The target is a pentapeptide repeat-containing protein from Aeromicrobium.

Target sequence: METSWRDRLQGLSATATIKHENFAGLDLVSLEPGNYGFDRCDFCAADLRLATLDRRHFFFCDFSRTDLTGASMRGATFAGCNFTDANLTNCDLTGSTLTYVNTGGSNGVTVMTGARLKGARLNGVVAERVVGWHQQ

Starting minibinder: MEFSDVDNMSDEEKEELVKKMVKELKKRAGDNKEDLEEGEWFVNMYLENSDEPDLAKHILKRFEKFLKKLQ

The predicted pose of the binder on its target:
Amino acid sequence: METSWRDRLQGLSATATIKHENFAGLDLVSLEPGNYGFDRCDFCAADLRLATLDRRHFFFCDFSRTDLTGASMRGATFAGCNFTDANLTNCDLTGSTLTYVNTGGSNGVTVMTGARLKGARLNGVVAERVVGWHQQ
Amino acid sequence: MEFSDVDNMSDEEKEELVKKMVKELKKRAGDNKEDLEEGEWFVNMYLENSDEPDLAKHILKRFEKFLKKLQ
């Protein structure tokens, strides 16, 4: 019997990094993961409304078409992440960092093309080499 | 403090870097549990990726920025 990803994520040690996992399309409403790190995870079209992702670190994660409405991401870091067409309406990105990883090419940049940011809290956001930043 | 010079480090040099990371984390985080947990995550991420110089450099630069916020 497989344990649900919600249960698994909420029980992880803070020092864990989840790598190469597929969360696409999953119901993760109000998720608060126990771990701080995600590397090359697929959240495409996942439902992350009202999730608590404060201070977490995401490397090379796919958030395309992800619903992050009302999610808290205060102080989070997104390096090389794809937010194409993500819904970030009313989310809290206060103090977060949207950045790149230097891979010698373009695959390490964060993409915000088509992302919806209406009502988002952006105080103190650091955006470094972000494609499509502030396109609302 | 600068953690950014990681090319071609020996195992002994990597061990010394980790000791410096832990020392600085304890100094700046004090007893704040969230700061210690996030900092320990950085140390673990460095250890897991220390043989990949580009990613290791990125992790260390983010750790330096994280430490500066702890003042």

All structures here are modeled, and the binding effects estimated from them have not been tested by experiment.

Q: Binder E38, on helix 2, lies against target Y36, forms a salt bridge with target R55 and hydrogen-bonds to target H57. What does E38S do to the starting design?

A: It is predicted to impair binding severely. The mutant has no reliable placement on the target, probably because serine is too short for these contacts and lacks the charge.

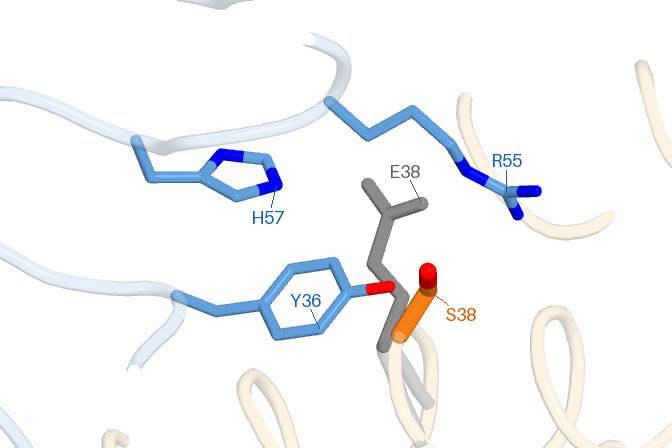
E38S overlaid on the earlier pose, with the old side chain gray, the new one orange and target Y36, R55 and H57 blue. In every panel, a dashed line is a polar contact in that particular model; only those that persist from model to model count as bonds in the text.

Q: Binder E34, one turn away, also forms a salt bridge with target R55. How does E34S fare?

A: Predicted binding is essentially unchanged, and the starting design remains the current lead. S34 only grazes target Y36 and R55, and binder N44 loses its hydrogen bond to the backbone of target T15. Binder D35 and E38 may give the arginine partners enough.

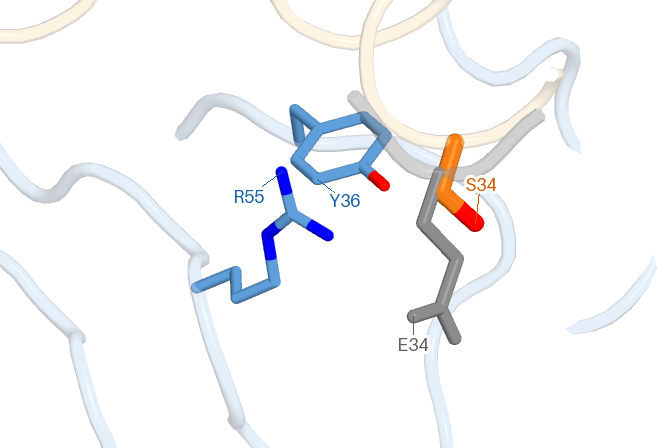
E34S beside target Y36 and R55.

Q: Binder F42, on helix 2, rests against target H57. What follows from F42T?

A: The mutant is a far poorer predicted binder, with no dependable bound arrangement. A small, branched threonine probably cannot cover the histidine as a phenyl ring does, and it also suits helices less well.

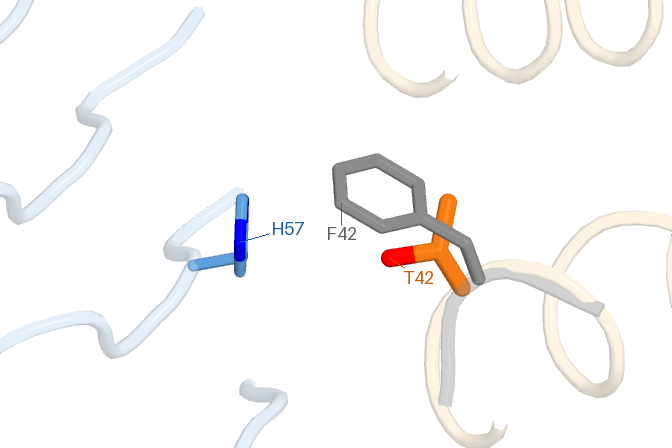
F42T overlaid on the earlier pose, with target H57.

Q: E38M puts methionine where the binder's glutamate meets target Y36, R55 and H57. What is the effect?

A: It is predicted to bind worse, and its position on the target becomes uncertain. Methionine has the reach, but presumably cannot replace the carboxylate's polar interactions.

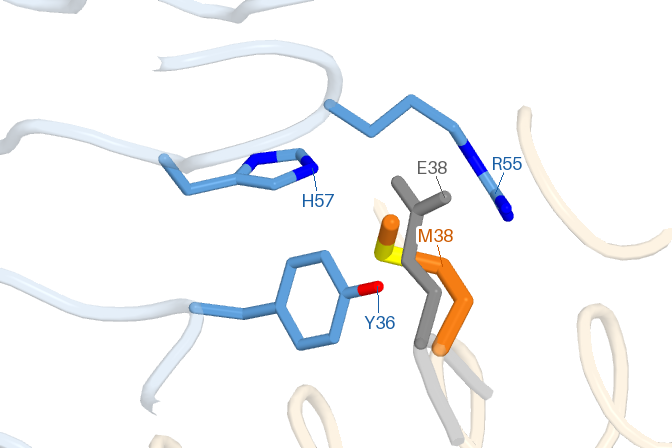
E38M with target Y36, R55 and H57.

Q: E38L/R62K changes that same glutamate along with binder R62, on helix 3, which touches and hydrogen-bonds to target T97. How does the pair do?

A: It underperforms badly in silico, giving no trustworthy complex. Leucine cannot form a salt bridge with target R55, a likely cause, although the share due to R62K is unknown.

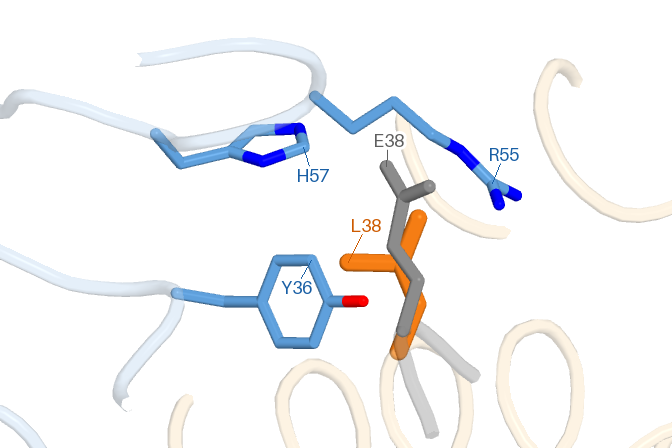
E38L with target Y36, R55 and H57.

Q: Binder W41, on helix 2, spreads across target T15, Y36, G37, H57 and F59 and hydrogen-bonds to target T17. What happens with W41D?

A: The substitution is predicted to impair binding. No clear binding mode emerges, plausibly because a small, charged aspartate cannot cover this partly aromatic surface and is costly to bury.

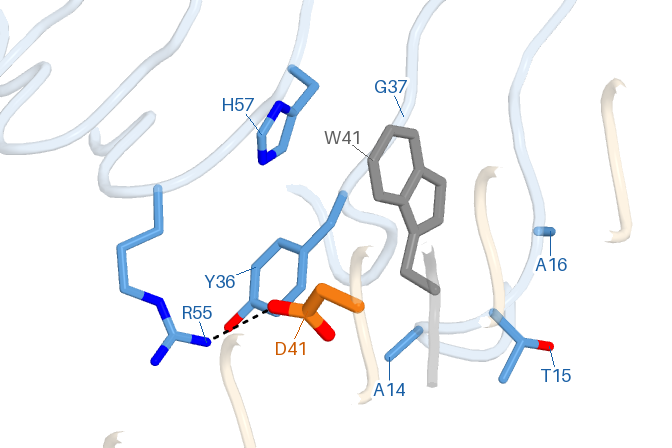
W41D among target residues including T15, Y36, G37 and H57.

Q: On helix 2, binder E37 touches target A14, and binder E48 forms a salt bridge with target K19. What does E37F/E48N do?

A: The mutant performs about like the current lead in silico and is not kept. F37 contacts target A14 and Y36, while N48 has no lasting partner. A gain may offset a loss, or both changes may matter little.

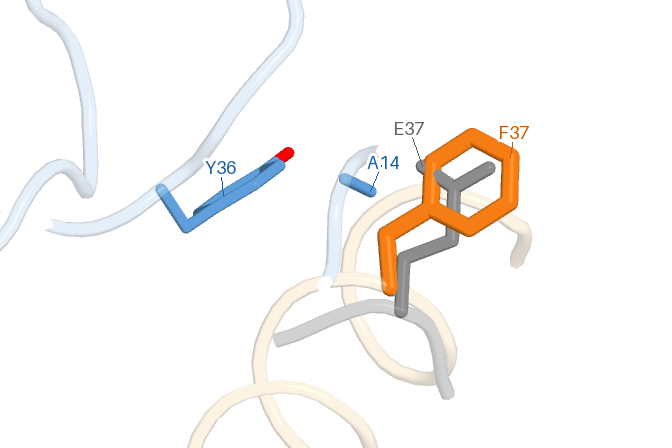
E37F beside target A14 and Y36.

Q: E34W replaces one of the binder's salt-bridge partners for target R55 with tryptophan. How does it compare?

A: It is a poorer predicted binder, with no well-defined placement. Since serine is tolerated here, the ring's bulk is a likelier cause than the missing charge.

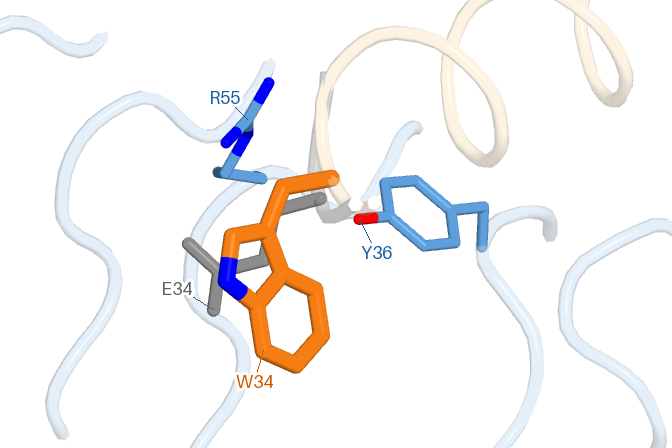
E34W with target Y36 and R55.

Q: Binder D35, on helix 2, also forms a salt bridge with target R55. What comes of lengthening it with D35E?

A: The mutant is predicted to bind worse, and its contacts cannot be assigned reliably. The charge is the same, which suggests that side-chain length matters here.

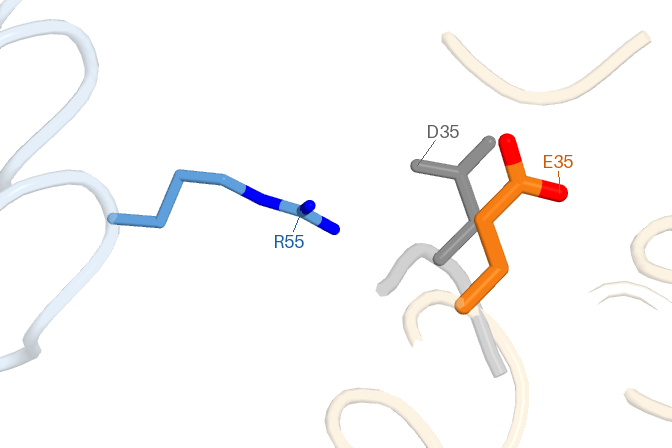
D35E next to target R55.

Q: E48W exchanges the binder glutamate that pairs with target K19 for tryptophan. What is the result?

A: It underperforms in silico and finds no convincing fit. The earlier mutant carrying E48N loses this salt bridge without a net penalty, so the large ring may be part of the trouble.

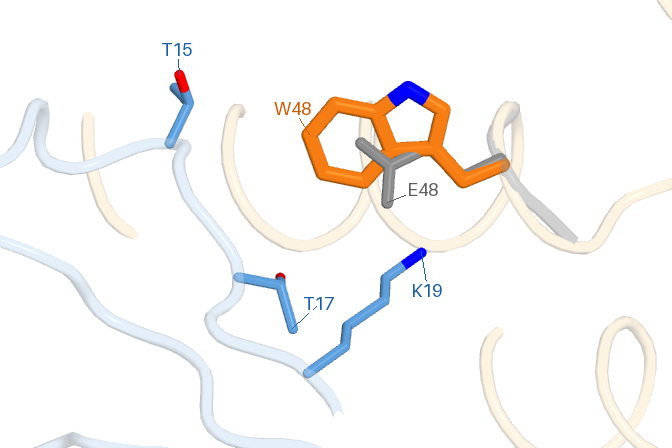
E48W overlaid on the earlier pose, with target T15, T17 and K19.

Q: E38D shortens the binder's acidic side chain at target Y36, R55 and H57 by one carbon. How does it fare?

A: It is predicted to bind far worse, with no reliable complex. Considered alongside serine, methionine and leucine, aspartate suggests that this site needs both the charge and the reach of glutamate.

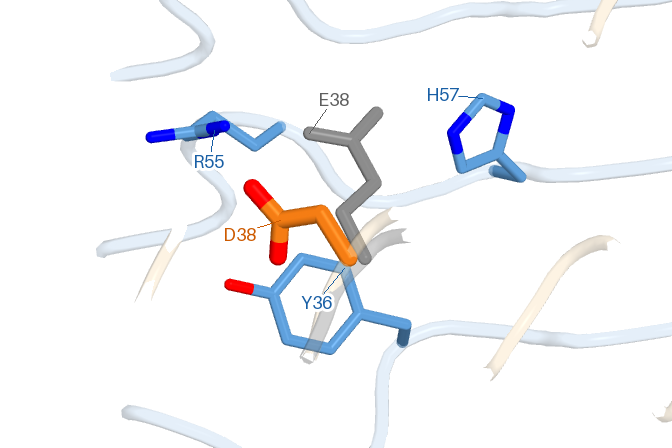
E38D overlaid on the earlier pose, with target Y36, R55 and H57.

Q: Binder D35 pairs with target R55, while binder H58, on helix 3, touches target F59 and V101 and hydrogen-bonds to the backbone of target Y100. What does D35N/H58A do?

A: It is predicted to improve binding and becomes the current lead. N35 hydrogen-bonds to target R55, and A58 retains only target V101. Binder E34 gains a backbone hydrogen bond with target Y36, and binder M45 reaches target D39. Meanwhile, binder W41 leaves target F59, and binder N44 and R62 lose their hydrogen bonds to target T15 and T97, respectively. The smaller alanine may let the helices settle differently, but this mutant alone cannot separate the two substitutions.

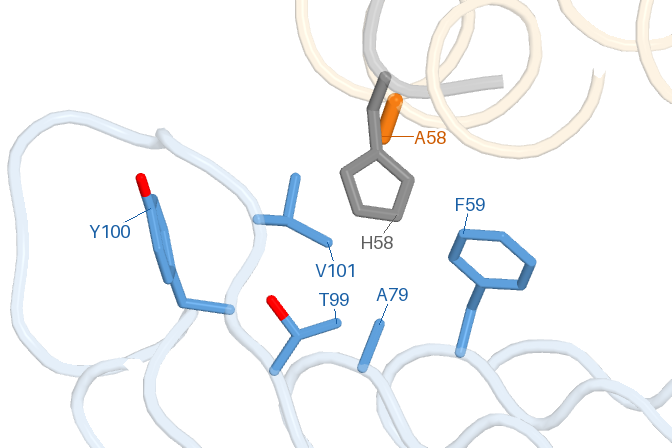
H58A among target residues including F59, Y100 and V101.

Q: Binder M45, on helix 2, now sits against target T17, D39 and F59. What is the effect of M45F?

A: The mutant is a far better predicted binder and takes over as the current lead. F45 touches the same residues. Its flat, rigid ring probably fits these strands more snugly than flexible methionine and offers target F59 an aromatic partner.

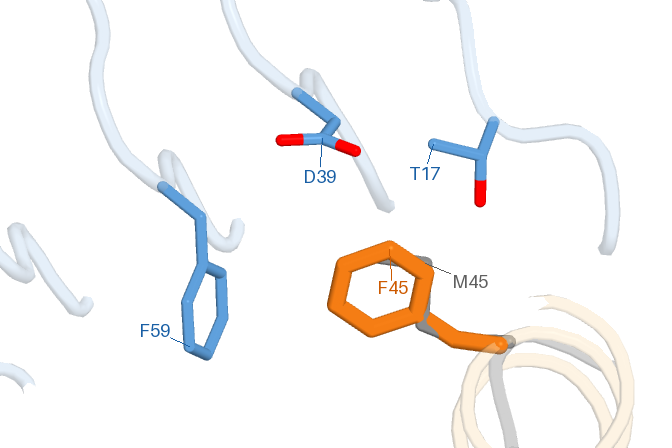
M45F with target T17, D39 and F59.

Q: On helix 2, binder E40 just brushes target T15, as binder N49 does target D39. How does E40D/N49Y compare?

A: It underperforms the current lead in silico by a wide margin. D40 still only skims target T15, whereas Y49 lies against target K19 and D39 and hydrogen-bonds to the latter. The added contacts do not explain the result. Tyrosine might shield those charges from water, or aspartate might weaken the helix.

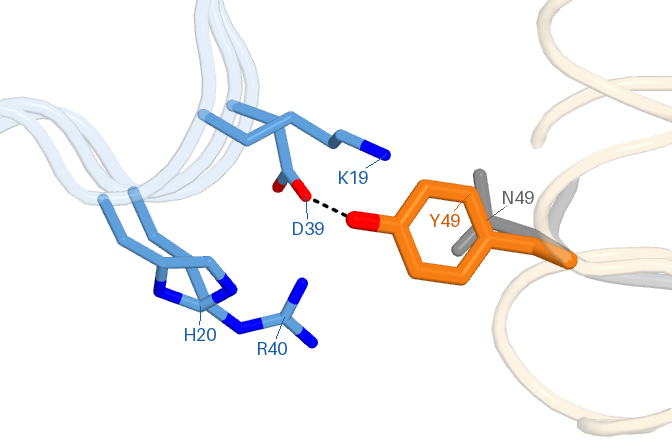
N49Y with target K19, H20, D39 and R40.

Q: In the current lead, binder E34 has a salt bridge with target R55 and a backbone hydrogen bond with target Y36. What does E34W do in this setting?

A: Predicted binding stays about level, and the substitution is not carried forward. W34 gives up the salt bridge but keeps the backbone bond. Its earlier penalty apparently depends on the rest of the interface, which may now be better anchored.

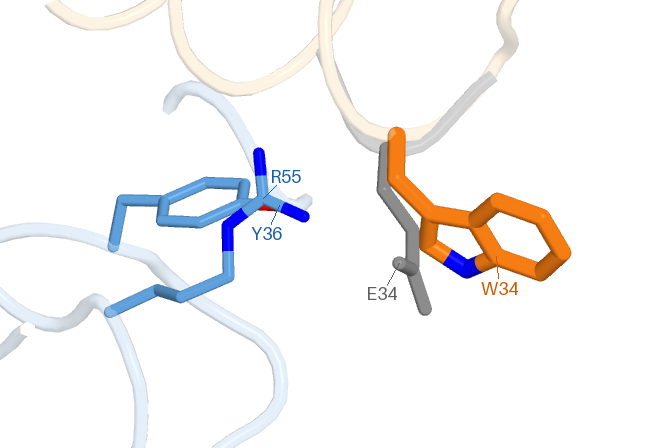
E34W beside target Y36 and R55.

Q: Binder E40 makes only glancing contact with target T15. What happens with E40Y?

A: The mutant outperforms the current lead in silico and replaces it. Y40 also hardly reaches target T15, so the contacts offer no explanation. Removing a charge from an acidic stretch of helix is one possibility.

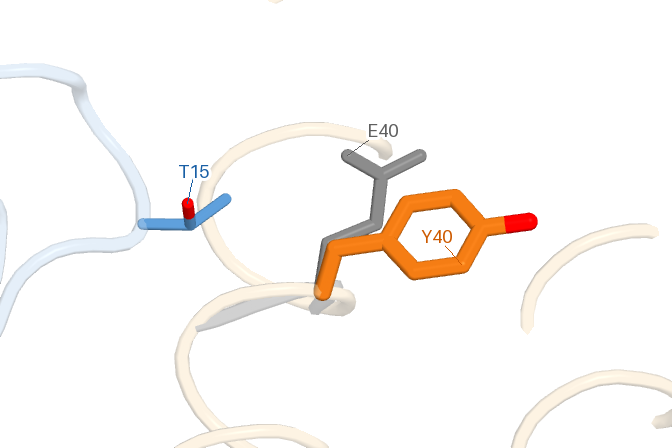
E40Y near target T15.

Q: Binder A58 touches target V101. What comes of restoring the original residue with A58H?

A: The reversal is predicted to impair binding, so alanine stays. H58 keeps target V101 and regains target F59 and the hydrogen bond to the backbone of target Y100. Binder W41 returns to target F59, and binder K65 forms a salt bridge with target E128. This single change shows that alanine is preferred here despite making fewer contacts, perhaps because histidine's bulk forces a less favorable seating.

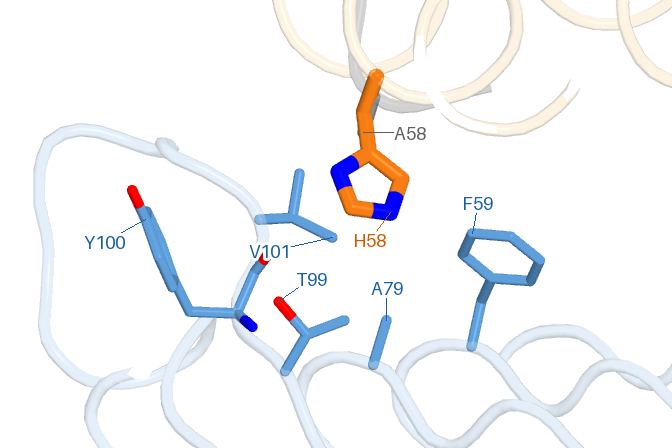
A58H among target residues including F59, Y100 and V101.

Q: Binder W41 covers target T15, Y36, G37 and H57 and hydrogen-bonds to target T17, while binder F45 meets target T17, D39 and F59. How does W41S/F45L fare?

A: It is predicted to bind worse. S41 touches only target Y36, and L45 contacts target T17, G37 and F59. Binder E38 and Y40 settle against target H57 and T15, respectively, and binder E48 gains a backbone hydrogen bond with target K19, while binder E34 loses its own with target Y36. These shifts probably cannot make up for the lost rings, though neither substitution can be blamed alone.

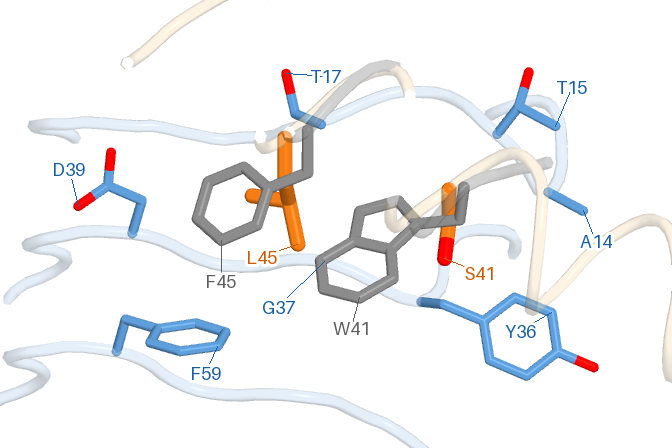
W41S/F45L among target residues including T15, T17, Y36, G37 and F59.

Q: Binder E52 lies in a loop and has no persistent contact with the target. What does E52I do?

A: It yields a much poorer predicted binder whose placement is unresolved. No lost contact of E52 accounts for this. A branched, hydrophobic residue may disturb the turn between helices 2 and 3, or a longer-range charge attraction may be lost.

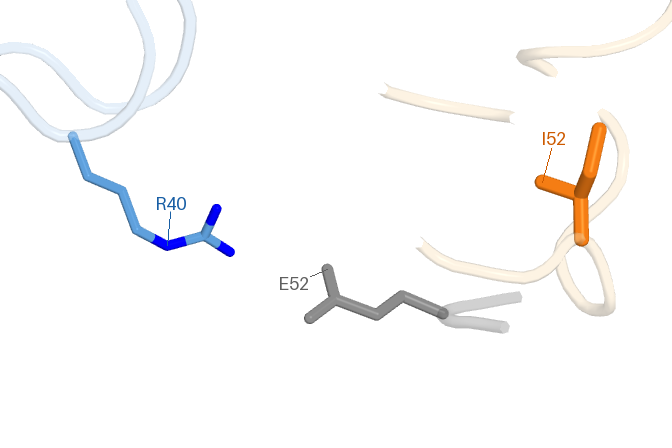
E52I overlaid on the earlier pose, with target R40.

The best design overall carries D35N/E40Y/M45F/H58A. It is predicted to bind far better than the starting design, and its interface is modeled with confidence.

Final sequence: MEFSDVDNMSDEEKEELVKKMVKELKKRAGDNKENLEEGYWFVNFYLENSDEPDLAKAILKRFEKFLKKLQ

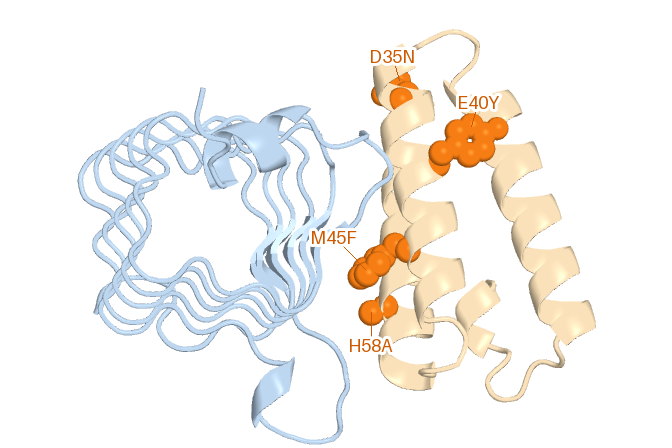
The final complex, with the target pale blue, the binder pale orange and the side chains that differ from the start as orange spheres.

Against this target, the predictions favor a binder whose helix 2 presents an aromatic face: W41 over target T15, Y36, G37 and H57, F42 against target H57, and F45 on target T17, D39 and F59. Beside these rings they favor glutamate at binder position 38, with the length and charge to engage target R55 and H57. On helix 3 they prefer a small alanine at position 58 against target V101, while binder D54 and L55 touch target N102 and F59.

Around that core, the favored design offers N35 and E34 to target R55 and E48 to target K19, although E34 is fairly replaceable. Tyrosine is preferred to glutamate at binder position 40 for reasons that remain unclear. The predictions argue against shortening or neutralizing binder E38, shrinking the central aromatics, placing glutamate at 35, tryptophan at 48 or isoleucine at 52, and combining D40 with Y49. Extra contacts alone do not make a better predicted binder.